Designing a nanobody against a Paraflavitalea carboxypeptidase-like regulatory domain-containing protein

The target is the carboxypeptidase-like regulatory domain-containing protein from Paraflavitalea, and the binder is a nanobody. Residues are numbered sequentially along each chain as shown.

Target sequence: MIRKHALLLLMTVGILQLSWKAVTREERNSTTQQRRSQRTITGTILAAGESTPIEGVSVAVKGTKTVSGTQADGIYYIPVTEKDSILVFSHCDFDTLEVKLTAASEYNISLSRKKNQ
Starting nanobody: EVQLQESGGGLVQAGGSLRLSCAASGRTFGIFVMGWFRQAPGKEREFVAEIELSTGYTYYADSVKGRFTISRDNAKNTVYLQMNSLKPEDTAVYYCAAILLSGGVKKYWGQGTQVTVSS

This is the structural model for those sequences.
């Protein structure tokens, strides 16, 4: 395989290239896997019926430890992988909402206030 | 600029029905939510119903839930409010609203349409 023998064949001109490629391939495979399988979802979260941004909404990738949140402008950014399919939006004053991801990278959200709570 | 044109208001007897329409025109790309508010004389404007245009999710004030239905026609950039089992307390000016997410939250209002429910 270019694999190990191509690594050796580059020793004369590309010894640095072969060593770089071996280390970079492992690092690149880890980094490339993360980059190629990862995209950023963004959006604005408003209170339903009020149309005001909600600060402090927890945004989580269901089944993982990936969590983000909204700032004062109600905007969030969260990295997801191609295996990630559901975002969970939660806040102590609002009902929890689960949203199924599609190919889109922008998901704007309305959350309903909890009643009498 | 978004322009909202309401129609369908009028006088109706208690127990009757009306259907309001709101057509959006102008720079309608990026409208997130369209909905209805109402203001009775001497009262603050209150939320009635709204619909997310991309998902079709709806939200209602408790006072109208089960009697009013909001719907959309995205091809026409239009939302409708079907008001059934009307009561005198539903008498108000009904305003269409649209929410755009373009560098921040922008809210646009229609001119309002009068709904009067007589007993």
């Amino acid at each position: 395989m270019i694999r190990k023998h191509a690594l050796l064949l580059l020793m004369t001109v590309g010894i640095l290239q072969l060593s770089w490629k071996a280390v970079t391939r492992e690092e690149r495979n880890s980094t490339t896997q993360q980059r190629r399988s990862q995209r950023t979802i963004t959006g604005t979260i408003l209170a339903a019926g009020e149309s005001t941004p909600i600060e402090g909404v927890s945004v989580a990738v269901k089944g993982t430890k990936t969590v983000s949140g909204t700032q004062a402008d109600g905007i969030y950014y969260i990295p997801v992988t191609e295996k990630d399919s559901i975002l969970v939006f939660s806040h102590c004053d609002f009902d929890t909402l689960e949203v199924k991801l599609t190919a889109a990278s922008e998901y704007n959200i309305s959350l309903s206030r909890k009643k009498n709570q | 600029e978004v322009q909202l044109q309401e129609s369908g208001g009028g006088l109706v007897q208690a127990g009757g029905s009306l259907r309001l329409s709101c057509a959006a025109s102008g720079r309608t790309f990026g409208i997130f939510v369209m909905g209805w508010f109402r203001q009775a004389p001497g009262k603050e404007r209150e939320f009635v119903a709204e619909i997310e245009l991309s998902t079709g999710y709806t939200y209602y004030a408790d006072s109208v839930k089960g009697r009013f239905t909001i719907s959309r026609d995205n091809a026409k950039n239009t939302v409708y409010l079907q008001m059934n089992s009307l009561k005198p307390e539903d008498t108000a000016v009904y305003y269409c609203a649209a929410i755009l997410l373009s560098g921040g939250v922008k809210k646009y209002w229609g001119q309002g349409t009068q709904v009067t429910v007589s007993s």

All the structures below, and every effect on binding described, come from a structure prediction model; none was measured at the bench.

The first mutant was p.Tyr59Phe/p.Ile99Asp, made on the starting nanobody. Tyr59, in CDR2, packed against target Ala48 and Ser110; Ile99, in CDR3, lay against target Ser51. The pair was predicted to destabilize the complex strongly, so the parent was kept. The model could not place this mutant reliably, so its new contacts cannot be read. A likely factor is the negative charge that Asp99 put where a greasy side chain had been.

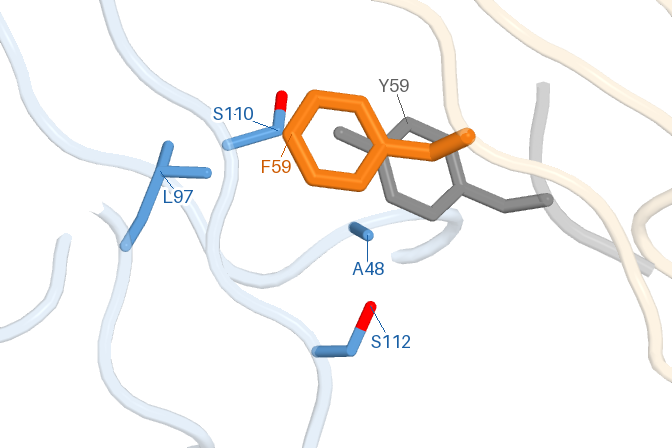
Close-up of p.Tyr59Phe, with the old side chain in gray, the new one in orange and target residues Ala48, Leu97, Ser110 and Ser112 in blue. The close-ups each come from a single predicted structure, whose polar contacts are dashed; the text goes by what most predictions agree on, which may be fewer bonds.

The next mutant, p.Phe32Tyr/p.Leu101Met, changed CDR1 and CDR3. Phe32 packed on target Leu46, Asn108 and Ile109, and Leu101 on target Thr44 and Asn108. It underperformed the parent in silico by a wide margin and was dropped. Again no trustworthy placement emerged. Both swaps are modest in size and character, and the parent's contacts alone do not explain so large a fall.

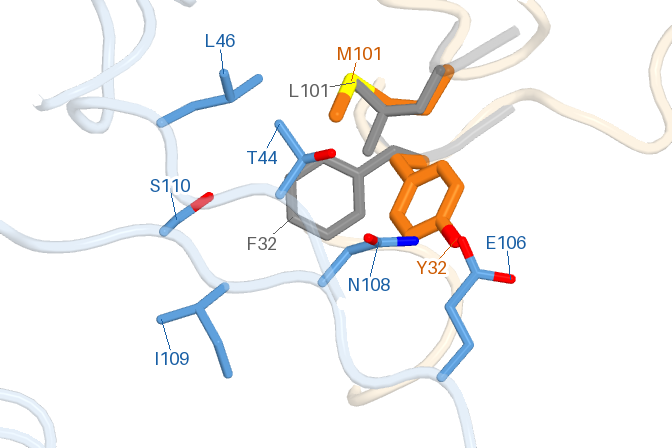
Close-up of p.Phe32Tyr/p.Leu101Met laid onto the parent's pose, with target residues Thr44, Leu46, Asn108 and Ile109 among those drawn.

In p.Phe32Tyr/p.Glu50Gln, the CDR1 swap was paired with one in CDR2, where Glu50 packed on target Ala48 and hydrogen-bonded to the backbone of target Gly49. Predicted affinity fell, and the parent stood. Tyr32 still packed on target Leu46 and Asn108 and gained a hydrogen bond to Ser110, but lost Ile109. Gln50 kept both of the old contacts and added a hydrogen bond to Ser110. Elsewhere Glu52 and Tyr57 gained packing. On contacts alone this mutant looks healthy, so its lower rank is unexplained.

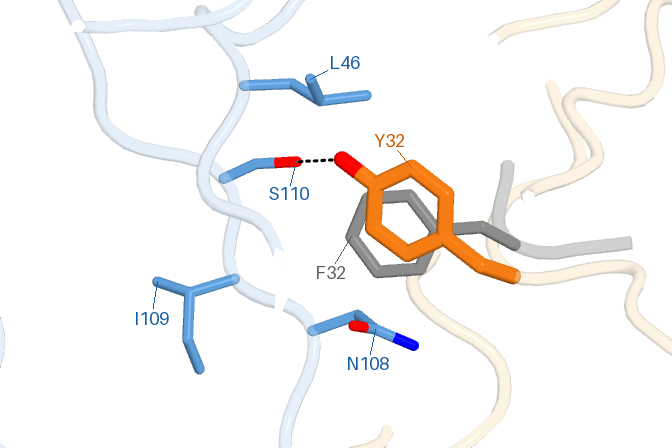
Close-up of p.Phe32Tyr beside target residues Leu46, Asn108, Ile109 and Ser110.

The mutant p.Gly30Ser/p.Val105Arg touched CDR1 and CDR3. Gly30 had no lasting contact with the target, whereas Val105 packed on target Leu46. The combination was computed to be highly unfavorable, and the parent did not change. The mutant's pose was too uncertain to interpret. Arg105 is long and charged where a small greasy residue had met a leucine, which probably suited the site poorly.

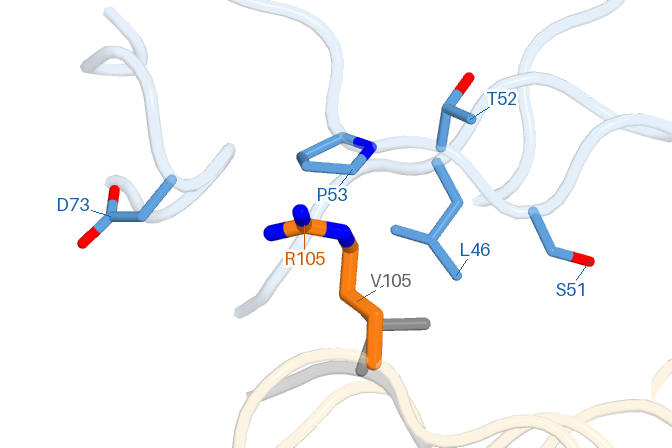
Close-up of p.Val105Arg laid onto the parent's pose, with target residues Leu46, Ser51, Thr52, Pro53 and Asp73.

Both swaps in p.Ile99Leu/p.Leu101Arg fell in CDR3, at the residues that met target Ser51 (Ile99) and target Thr44 and Asn108 (Leu101). The mutant ranked far lower than the parent in the predictions and was not carried forward. No dependable pose was available. Leucine is close to isoleucine in character, so the charge brought by Arg101 is the more likely problem, though the two were not separated.

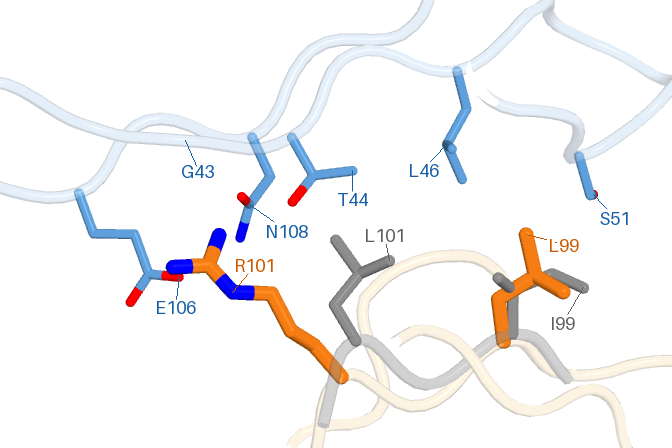
Close-up of p.Ile99Leu/p.Leu101Arg laid onto the parent's pose, with target residues Thr44, Leu46, Ser51 and Asn108 among those shown.

With p.Glu52Asn/p.Tyr59Phe, both swaps were in CDR2. Glu52 hydrogen-bonded to target Ser110, to its side chain and its backbone alike; Tyr59 packed on target Ala48 and Ser110. This mutant was predicted to stabilize the complex and became the new parent. Asn52 kept a hydrogen bond to Ser110 and made another to the backbone of Asn108, while Phe59 held the same packing as Tyr59. Nearby, Glu50 gained a hydrogen bond to Ser110, Thr55 met Val99 and Tyr57 met Leu97, though Phe32 lost Ile109. A neutral, polar asparagine seems well matched to this polar patch.

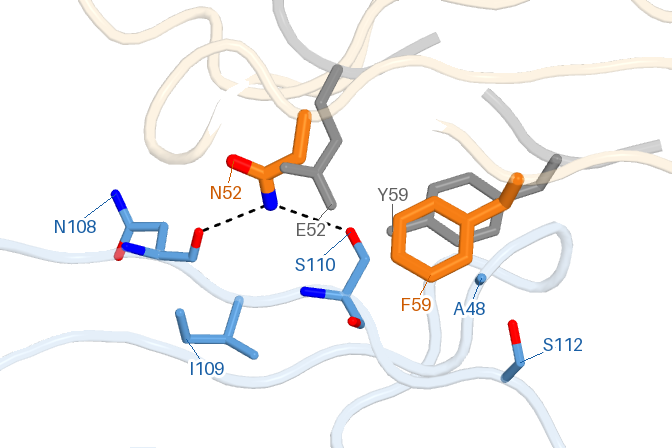
Close-up of p.Glu52Asn/p.Tyr59Phe beside target residues Ala48, Asn108, Ile109, Ser110 and Ser112.

On this new parent came p.Asn52Ala/p.Phe59Trp/p.Lys107Phe. Asn52 and Phe59 made the contacts just described, and Lys107, in CDR3, hydrogen-bonded to target Ser51. Predicted affinity fell sharply, leaving the parent in place. The pose could not be trusted. Neither alanine nor phenylalanine has a side chain able to hydrogen-bond, so losses at positions 52 and 107 are a reasonable suspicion.

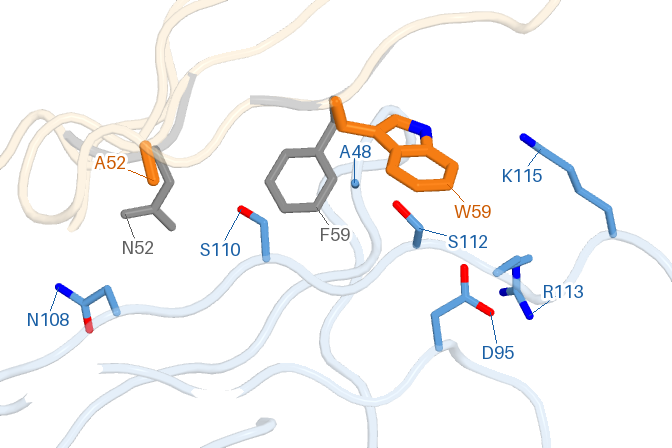
Close-up of p.Asn52Ala/p.Phe59Trp laid onto the parent's pose, with target residues Ala48, Asn108, Ser110 and Ser112 among those drawn.

Next was p.Phe32Tyr/p.Asn52Leu. Phe32 now packed on target Leu46 and Asn108, and Asn52 held its hydrogen bonds to Ser110 and the Asn108 backbone. The mutant was computed to be unfavorable, and the parent remained. Tyr32 kept the packing of Phe32. Leu52 gave up both hydrogen bonds for packing on target Ile109, and Thr55 lost Val99. The likely reason is that a greasy side chain cannot replace the polar contacts at position 52.

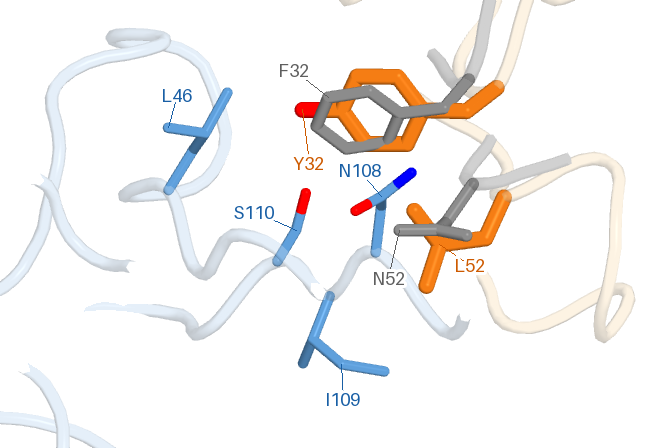
Close-up of p.Phe32Tyr/p.Asn52Leu beside target residues Leu46, Asn108, Ile109 and Ser110.

The mutant p.Phe32Leu/p.Leu101Ile replaced the CDR1 residue on target Leu46 and Asn108 and the CDR3 residue on target Thr44 and Asn108. It was predicted to destabilize the complex greatly and was set aside. Leu32 touched only Asn108, Ile101 only Thr44, and Val105 shifted from Leu46 to Pro53. With neither residue 32 nor 105 now packing on Leu46, lost greasy contact may be to blame.

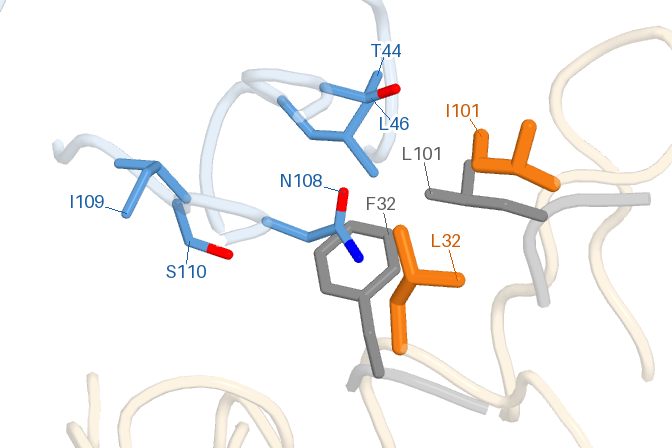
Close-up of p.Phe32Leu/p.Leu101Ile beside target residues Thr44, Leu46, Asn108, Ile109 and Ser110.

In p.Phe32Leu/p.Ile99Thr, the same CDR1 swap was joined by one at Ile99, which packed on target Ser51. The mutant outperformed the parent in silico and replaced it. Here Leu32 packed on target Thr44, Leu46 and Asn108. Thr99 stayed against Ser51 and added a hydrogen bond to it. Ser54 gained packing on Tyr107 and hydrogen bonds to Asn108, while Glu50 lost its bond to Ser110 and Leu101 lost its packing on Thr44 and Asn108. Threonine is small and polar, like the serine it faces, which may have helped; the two swaps share the credit.

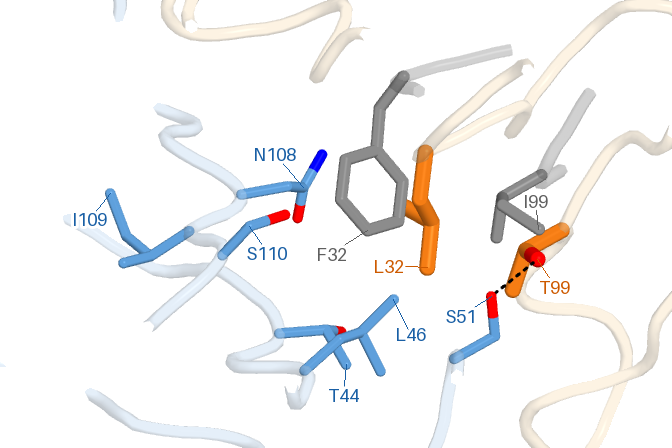
Close-up of p.Phe32Leu/p.Ile99Thr, with target residues Thr44, Leu46, Ser51 and Asn108 among those shown.

The mutant p.Tyr57Val/p.Thr99His altered CDR2 Tyr57, which packed on target Leu97, and Thr99, which packed on and hydrogen-bonded to target Ser51. It ranked far lower in the predictions, and the parent was retained. His99 kept both contacts, but Val57 had none that lasted, and Val105 lost Pro53. The smaller Val57 probably left Leu97 uncovered, though His99 cannot be cleared.

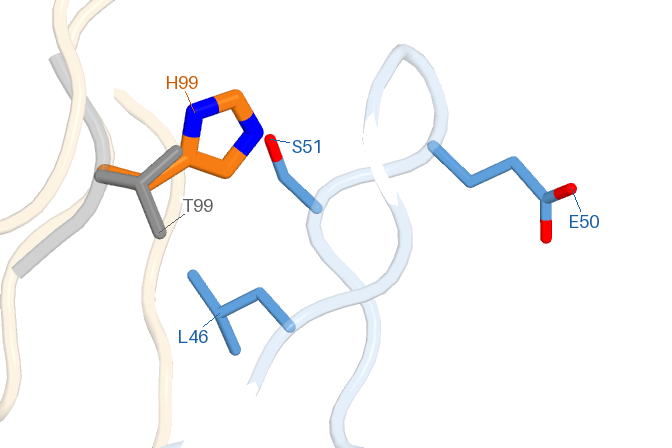
Close-up of p.Thr99His beside target residues Leu46, Glu50 and Ser51.

Then came p.Val33Ala/p.Leu100Asp/p.Leu101Ile. Val33, in CDR1, only grazed target Leu46 and Ser110; in CDR3, Leu100 had no stable contact and Leu101 was marginal against Thr44 and Ile75. The mutant was computed to be favorable and became the parent. Ala33 merely grazed Ser110 and Asp100 still met nothing, but Ile101 packed on Thr44 and Asn108. Glu50 and Lys107 gained hydrogen bonds to Ser110 and Ser51, Val105 reached Ser51, and Ser54 lost one of its bonds to Asn108. Firmer packing by Ile101 is a plausible contributor, but the three swaps were not separated.

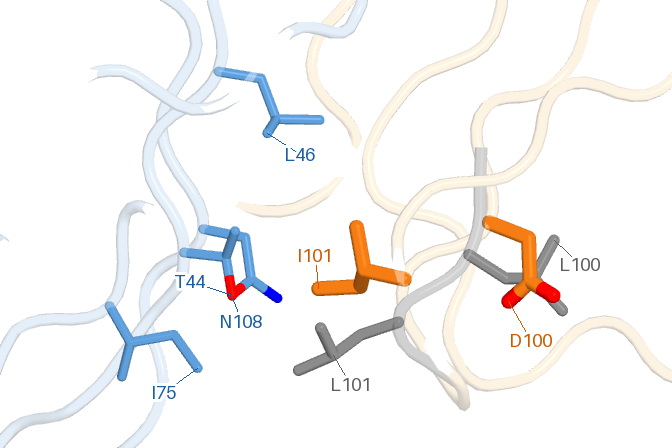
Close-up of p.Leu100Asp/p.Leu101Ile beside target residues Thr44, Leu46, Ile75 and Asn108.

Three swaps made up p.Ala33Thr/p.Thr55Ser/p.Ile101Val: at Ala33, at CDR2 Thr55, which packed on target Val99, and at Ile101, on target Thr44 and Asn108. Predicted affinity dropped heavily, and the parent held. Thr33 still only grazed Ser110, Ser55 lost Val99, and Val101 kept Thr44 but not Asn108. Leu32, Glu50 and Ser54 each lost a contact too, while Lys107 gained packing on Ser51. The shorter side chains at 55 and 101 may simply have covered less of the target.

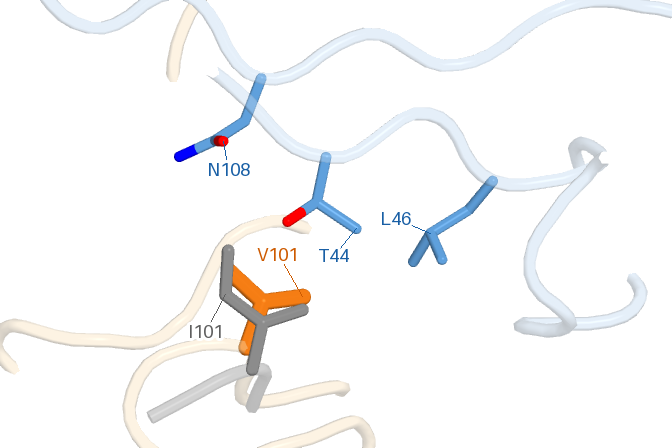
Close-up of p.Ile101Val beside target residues Thr44, Leu46 and Asn108.

In p.Leu32Met/p.Phe59Trp/p.Thr99Asn, the parent's Leu32 packed on target Thr44, Leu46 and Asn108, Phe59 on Ala48, Ser110 and Ser112, and Thr99 met Ser51. The mutant underperformed in silico and was discarded. Met32 exchanged Thr44 for Ile109, and Trp59 kept every contact of Phe59. Asn99 packed on Leu46 and hydrogen-bonded to Ser51 and the Glu50 backbone. These contacts do not account for the result.

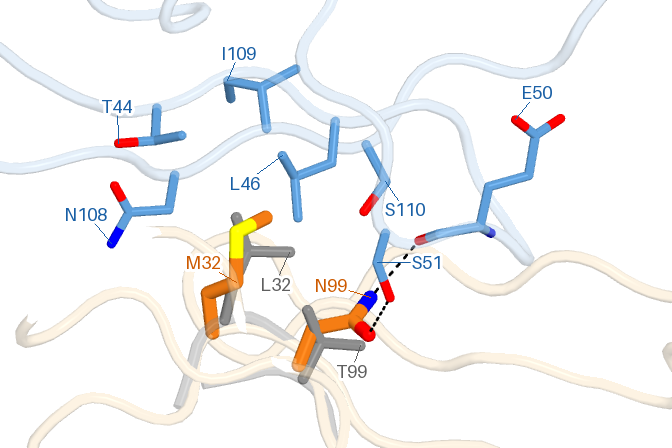
Close-up of p.Leu32Met/p.Thr99Asn, with target residues Thr44, Leu46, Ser51 and Asn108 among those drawn.

The mutant p.Phe29Ser/p.Ser54Gly paired CDR1 Phe29, which had no lasting target contact, with CDR2 Ser54, which packed on target Tyr107 and Asn108 and hydrogen-bonded to the Asn108 backbone. Predicted affinity was essentially unchanged, and the parent was kept. Ser29 touched nothing, Gly54 lost all of Ser54's contacts, and Leu32 lost Thr44. The Ser54 contacts may therefore add little, unless Ser29 compensated.

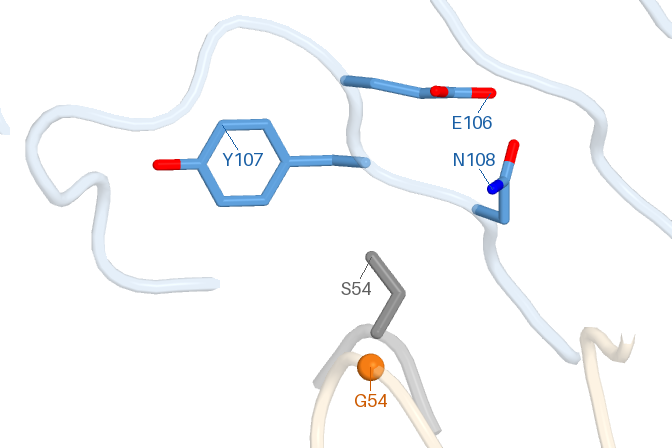
Close-up of p.Ser54Gly beside target residues Glu106, Tyr107 and Asn108.

With p.Leu32Ser/p.Tyr57Trp, the swaps fell on Leu32, against target Thr44, Leu46 and Asn108, and on Tyr57, which packed on target Leu97 and hydrogen-bonded to the Glu98 backbone. The mutant was predicted to destabilize the complex, and the parent stayed. Ser32 reached only Asn108; Trp57 kept Leu97 but lost the hydrogen bond. Lys107 gained one to the Gly49 backbone. Serine is probably too small and polar to cover Leu46.

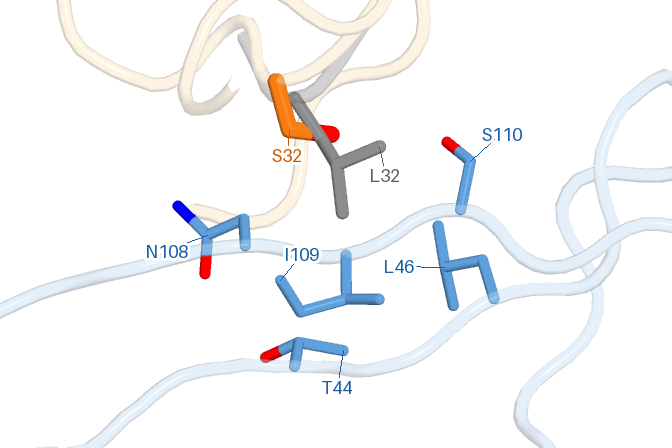
Close-up of p.Leu32Ser beside target residues Thr44, Leu46, Asn108, Ile109 and Ser110.

The mutant p.Leu32Pro/p.Glu50Leu/p.Ile101Val changed all three CDRs: Leu32 and Ile101 with the packing already described, and Glu50, which packed on target Ala48 and hydrogen-bonded to Ser110 and the Gly49 backbone. It was computed to be very unfavorable, and the parent was not replaced. No reliable pose was obtained. Leu50 cannot form the hydrogen bonds of Glu50, a likely part of the loss.

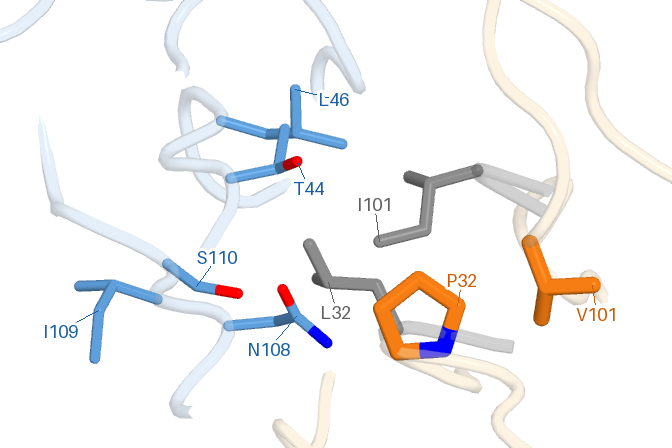
Close-up of p.Leu32Pro/p.Ile101Val laid onto the parent's pose, with target residues Thr44, Leu46, Asn108, Ile109 and Ser110.

The best design overall was therefore the p.Val33Ala/p.Leu100Asp/p.Leu101Ile mutant, which also carried Leu32, Asn52, Phe59 and Thr99 from earlier rounds. It was predicted to bind far better than the starting nanobody.

Final nanobody: EVQLQESGGGLVQAGGSLRLSCAASGRTFGILAMGWFRQAPGKEREFVAEINLSTGYTFYADSVKGRFTISRDNAKNTVYLQMNSLKPEDTAVYYCAATDISGGVKKYWGQGTQVTVSS

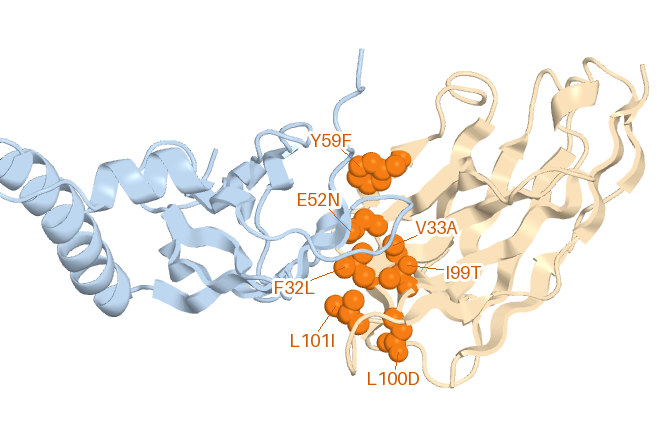
The whole final complex, with the target in pale blue, the binder in pale orange and the side chains that differ from the start as orange spheres.

What did this target want from a binder? No swap was tested alone, so each lesson is a tendency in the predictions. They favored a medium-sized greasy residue at 32, over target Leu46 and Asn108: leucine served in the best design, while mutants with tyrosine, methionine, serine or proline there all ranked lower. At 101 they favored isoleucine against Thr44 and Asn108, although it fared badly in an earlier background, so partners matter. Mutants with valine, methionine or arginine at 101 did poorly.

In CDR2, the predictions favored side chains that can hydrogen-bond at 50 and 52, facing Gly49, Asn108 and Ser110. Glutamate at 50 and asparagine at 52 served best, and greasy replacements at either position came with losses. An aromatic residue suited 59, with phenylalanine preferred, and tyrosine suited 57, over Leu97. Threonine at 55 packed on Val99, and shortening it to serine accompanied a loss.

In CDR3, threonine at 99 and lysine at 107 both met Ser51, and valine at 105 gave small, greasy packing. The predictions advise against a charge at 99, 101 or 105. Positions 29 and 54 looked tolerant when changed together, while 33 and 100 made little or no direct contact, so their share in the gain remains open.